Changing a minibinder against a Raineyella AraC effector-binding domain

The target was an AraC effector-binding domain-containing protein from an unclassified Raineyella, and the sequence used may be just one domain of it.

Target sequence: MTPDPGTPSTTPRSPMPSPEAFVPHVRDVGPVALAVIRDTVGMEELPAFFDRAYRQVLETIERQGLHRLGAPVGVYYGQPGETVDFAAGFPVSGRVLPDGDVAPGELPGGRVAEMIHRGSYDTLAASYQKLEDWMREQGHTAAPIVWETYLTMPTPEGNPDDMLTQLSWLLVGPGTPSGDDDERHQRR

Its site combined helical residues such as Met43, Leu46, Phe50 and Asp122, strand residues such as Tyr76, Phe86 and Glu148, and a loop around Pro80. All structures and binding effects here were a model's predictions, not measurements.

Starting binder, 64 residues: RRLTEAEREELRRELVREVRRHGYDGPAASVPFRYFEAILEDDESGITPEEFRRRMEEVFSRRQ

This is the structural model for those sequences.
């Protein structure tokens, strides 16, 4: 008589990731294909850009018979200023064909410093600071590419303090300058 | 002139309210928070509370 544990009725991760995910760490990751809209966007244009970008990307994924493979992603190319060079989109099951503003993109493979931020978006800067300080303490050199993965979807009924956003910062290879052209090498 | 910690904290609370009041959905919210937080952390900005508030009004009231 086998002990039957029954159908796993545990909620599929309704609680939180393990505590280790919320502190800075490094992972080796493979590249991830994206469908995105990328643009250099002024601050005043951000709400309209975001309202349009994720919707158009999803519509294009569906129209081309592809599948969304994960949560929405936002990629920063450089630090935000009066404008931001930003790509908004989704990981996707194949290469999207360009259609209007939608184009194929990629999360680069390599070593990534990352942590999960818990809370509303208003506290993200503290997590970025913690991650950046940790990278410096560990001797990691940051590449100028950061992305956010919005693991939870905000809702009017949701509690913003329970939102989860994964922060990912691409690293340059250990002890060797990257092959990039003039990149800043005395960052912080 | 630098923002005091009390001023920074008050402006941060105001920023949170403006984001929520104006309905920034999902990922769109992270960008203005990153932008405005960088301004709050920049000791060299010289921004006053009133100028910070004006900039917030420009961003959140001009949505297209």

This design had no reliably predicted position on the target, and it served as the first running best.

Step 1. P27L, in the binder's second helix, was checked in silico and looked like a downgrade. Leucine is larger than proline and frees the backbone from its ring. Neither version docked convincingly, so no contact explained the result, and proline stayed.

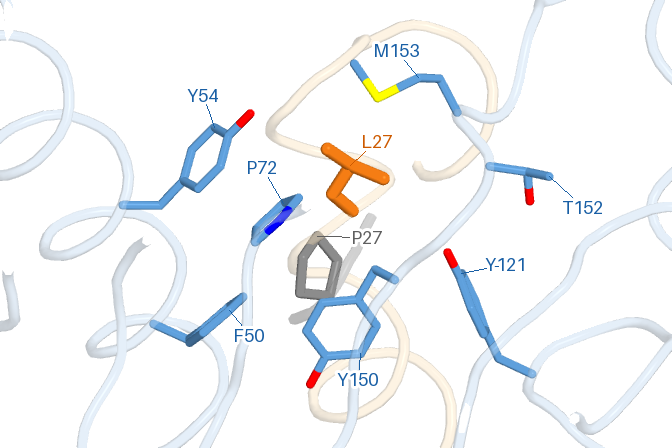
P27L near target Phe50, Tyr54 and Tyr150, with the old side chain gray, the new one orange and the target's residues blue. Throughout, dashed lines are the polar contacts of just the one model drawn; the text follows the consensus of the predictions, so the two can differ.

Step 2. Relative to the running best, S30W with P32K weakened the predicted association. The pair put a bulky aromatic ring and a positive charge into the second helix. The binder's placement remained uncertain, and both substitutions were dropped.

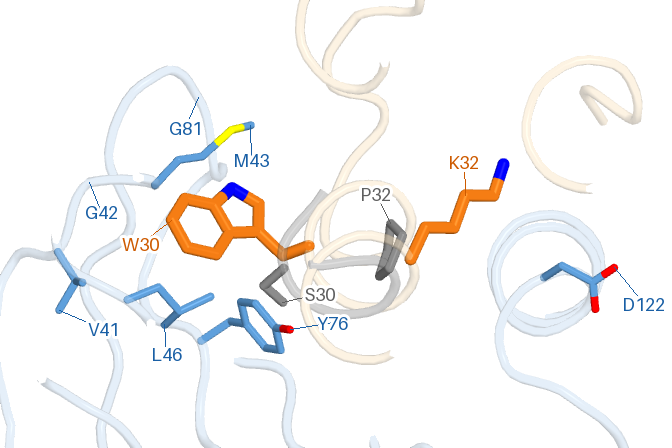
S30W and P32K near target Met43, Leu46 and Tyr76, with the old binder laid onto the new pose.

Step 3. Predicted binding with V31A and R34Q worsened. These trimmed a hydrophobic side chain and removed a charge, about a turn apart in the second helix. There was no dependable interface to interpret, and neither was kept.

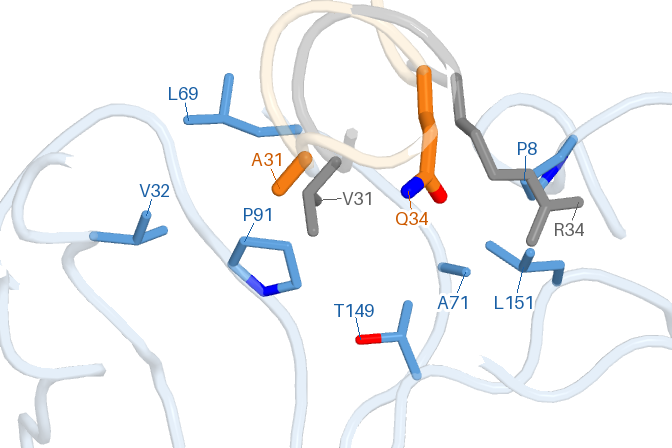
V31A and R34Q near target Leu69, Pro91 and Leu151, with the old binder laid onto the new pose.

Step 4. For R63L, the computed change in binding was a decrease. A hydrophobic side chain replaced a charged one in the binder's C-terminal tail, but the docking stayed unresolved. Arginine was retained.

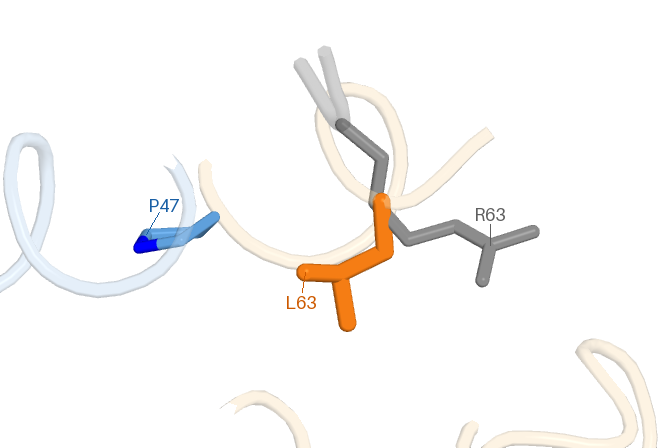
R63L near target Pro47, with the old binder laid onto the new pose.

Step 5. V16N with P27V scanned as a downgrade in silico. The first helix gained a polar amide and the second a branched hydrophobic side chain. No trustworthy pose emerged to show which mattered, and both were discarded.

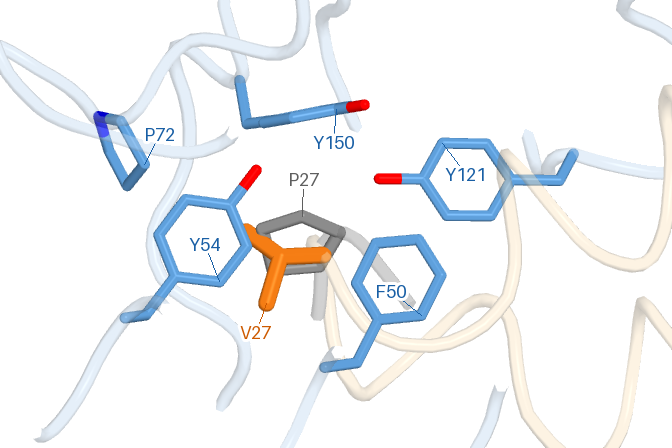
P27V near target Phe50, Tyr54 and Tyr150.

Step 6. Against the running best, Y24F, R34K, Y35H and E37P together weakened the modelled association. The binder lost a hydroxyl in the loop before its second helix, and that helix received lysine, histidine and proline. Proline can disrupt a helix, but with the pose still unsettled the cause was unknown. The set was dropped.

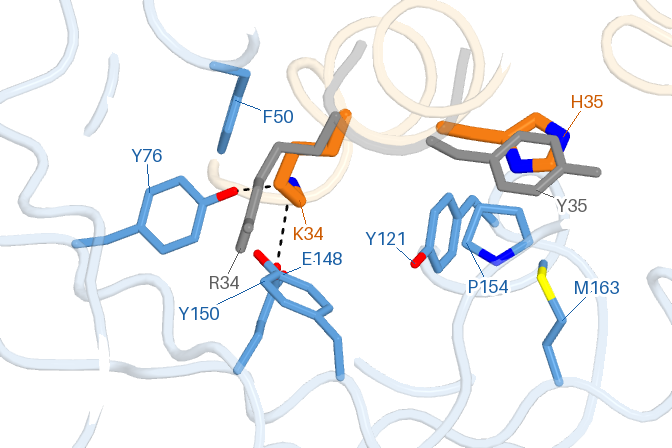
R34K and Y35H near target Phe50, Tyr76 and Glu148, with the old binder laid onto the new pose.

Step 7. Expected binding with V16L worsened. Leucine generally suits a helix better than valine, yet this first-helix substitution produced no credible docking and no contacts to explain the decline. Valine stayed.

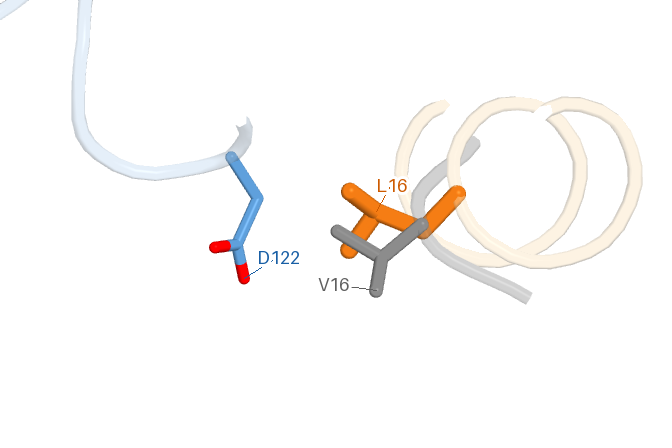
V16L near target Asp122.

Step 8. The predicted effect of E41Y was a decrease in binding. An aromatic ring replaced an acid late in the second helix. The binder still found no definite position, so the starting design remained the running best.

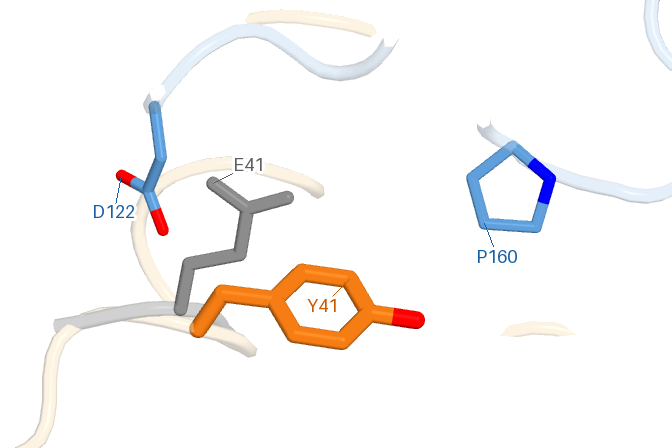
E41Y near target Asp122 and Pro160, with the old binder laid onto the new pose.

Step 9. Checked in silico, E41I looked like an upgrade. The binder now had a credible pose, although its Ile41 only grazed target Gln129, too little to explain the gain. Tyrosine had also removed the negative charge, so charge alone was an unlikely reason. Isoleucine's shape or its effect on the helix may have mattered. E41I was carried forward.

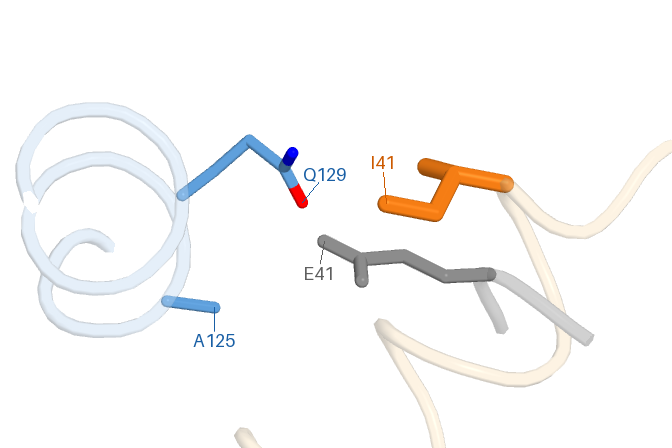
E41I near target Ala125 and Gln129.

Step 10. Relative to the running best, V31I, P32V, F33H and E37D, all in the second helix, greatly strengthened the predicted association. Binder Val31 had rested against target Met43, Leu46 and Tyr76. Isoleucine, one carbon larger, kept these and also reached target Phe50, Val84 and Phe86, suggesting that it filled a hydrophobic pocket more completely. Binder Pro32 had leaned on target Met43, whereas valine only brushed Met43 and Leu46, though removing proline may have steadied the helix. Binder His33 stayed against target Tyr121 and Asp122, and binder Asp37 against target Ala125.

Elsewhere, binder Arg34 and Tyr35 gained contact with target Tyr76 and Pro80, respectively. Binder Pro27 left target Tyr121 and Met153, and binder Val59 left target Glu82. Ile31 offered the clearest rationale, but no substitution was tested alone, and all four were carried forward.

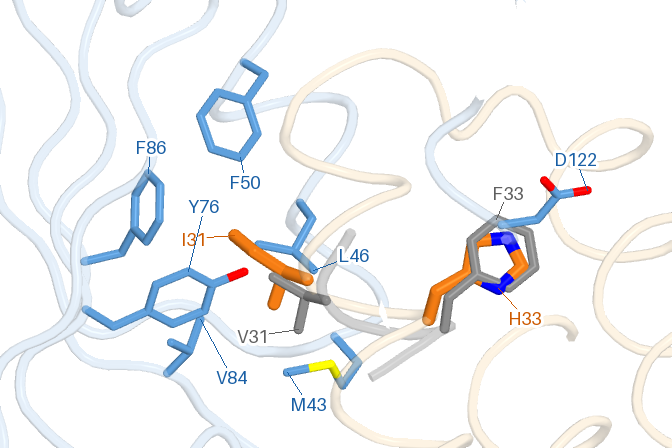
V31I and F33H among target Met43, Leu46, Phe50, Tyr76, Val84, Phe86 and Asp122.

Step 11. Modelled binding with A29M, I31L, V59A and R63H worsened sharply, and the pose became unreliable. Binder Ile31 had occupied the hydrophobic pocket, while Ala29 had skimmed target Tyr121. Binder Val59, in the third helix, had touched target Met43, and binder Arg63 had lain against target Pro47. Leucine branches differently from isoleucine and may have fitted poorly, but methionine's bulk or the shorter residues at 59 and 63 could also have been responsible. None was kept.

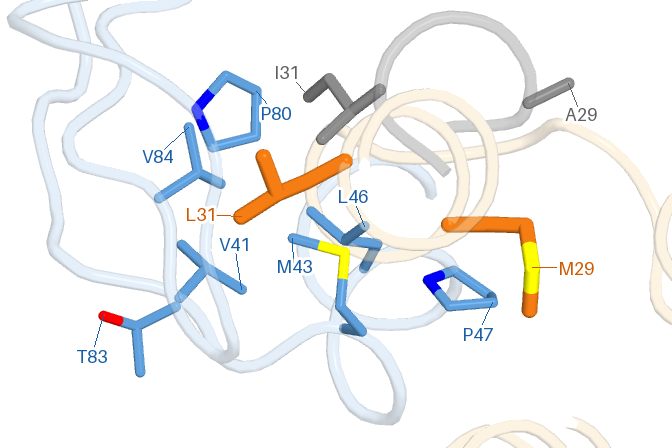
I31L and A29M near target Met43, Leu46 and Val84, with the variant laid onto the earlier design's pose.

Step 12. For G23T, Y24D, P27K and D37F, the computed change was a large decrease in binding, with no stable placement left. In the binder's loop, Gly23 had grazed target Pro47, and Tyr24 had hydrogen-bonded to the backbone of target Met43 while covering Leu46 and Pro47. Binder Pro27 had nestled against target Phe50, Tyr54 and Tyr150, and binder Asp37 against target Ala125. Putting charges at 24 and 27 plausibly clashed with their largely nonpolar surroundings, though the individual effects could not be separated. The set was rejected.

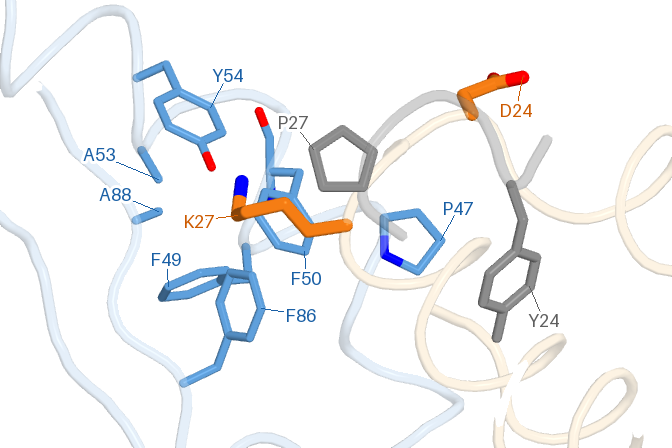
P27K and Y24D near target Pro47, Phe50 and Tyr54, with the variant laid onto the earlier design's pose.

Step 13. S30K, checked in silico, looked like a major downgrade. Binder Ser30 had sat against target Tyr121 and hydrogen-bonded to target Glu148. Lysine might have paired with that acid, yet the model could no longer place the binder with confidence. The spot probably suited a short polar group and lacked room for a long charged one. Serine stayed.

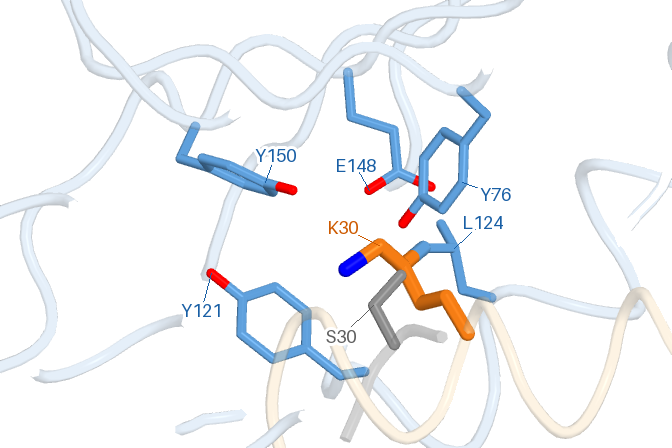
S30K near target Tyr76, Tyr121 and Glu148.

Step 14. Compared with the running best, R20G, A28E, S30V and I41K weakened the predicted association. Glycine removed the salt bridge from binder Arg20, in the first helix, to target Asp122. Binder Val30 touched target Tyr121 and Leu124 but lacked serine's hydrogen bond to Glu148. Binder Glu28 met target Leu46 and Phe50 as alanine had, bringing a charge to a greasy surface.

Binder Lys41 did form a hydrogen bond to target Gln129, which isoleucine had only grazed, and binder Ile31 and Tyr35 picked up target Pro80 and Glu82, respectively. These gains apparently did not offset the other changes, and all four substitutions were dropped.

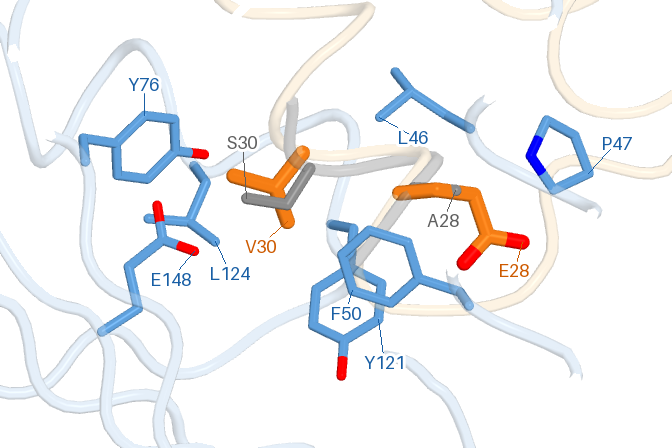
S30V and A28E near target Leu46, Phe50, Tyr121 and Glu148.

Step 15. Predicted binding with V19A and R54Q improved. Neither binder position, in the first and third helices respectively, had lasting contact with the target before or after, so contacts did not explain the gain. Alanine's preference for helices or the lower positive charge may have helped indirectly. Both were kept.

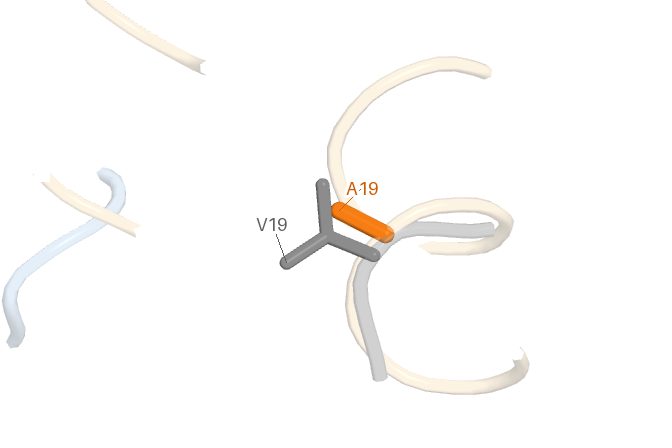
V19A, with no target residue close enough to be drawn.

The design from step 15 was the best overall. It carried V19A, V31I, P32V, F33H, E37D, E41I and R54Q, had a confidently modelled interface, and was predicted to bind far better than the start.

Final binder: RRLTEAEREELRRELVREARRHGYDGPAASIVHRYFDAILIDDESGITPEEFRQRMEEVFSRRQ

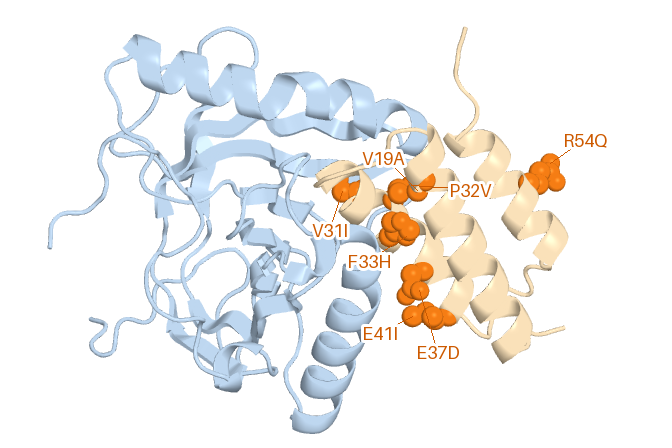
The final complex, with the target pale blue, the binder pale orange and the side chains that differ from the start as orange spheres.

For this target, the predictions favored a hydrophobic center carried mainly by the binder's second helix. Isoleucine at binder position 31 fitted among target Met43, Leu46, Phe50, Tyr76, Pro80, Val84 and Phe86. Compact nonpolar residues, binder Pro27 and Ala28, lay against target Phe50 and its neighbors. Binder Tyr24, Tyr35 and Val59 gathered around target Met43, with Tyr24 also bonding to its backbone.

The favored polar contacts began with a small hydroxyl, binder Ser30, hydrogen-bonded to target Tyr76 and Glu148. Long basic side chains served elsewhere: binder Arg20 paired with target Asp122, Arg34 bonded to target Gln79, and Arg63 to the backbone of target Glu44. Binder Val16 and His33 rested on target Asp122, and binder Asp37 on target Ala125. Isoleucine was preferred over glutamate or tyrosine at binder position 41, despite little direct contact.

The clearest thing to avoid was lysine at binder position 30. Replacing Pro27, putting charges at 24 or 28, using alanine or leucine at 31, and removing Arg20 also accompanied poorer predictions, although most of these were tried only alongside other substitutions.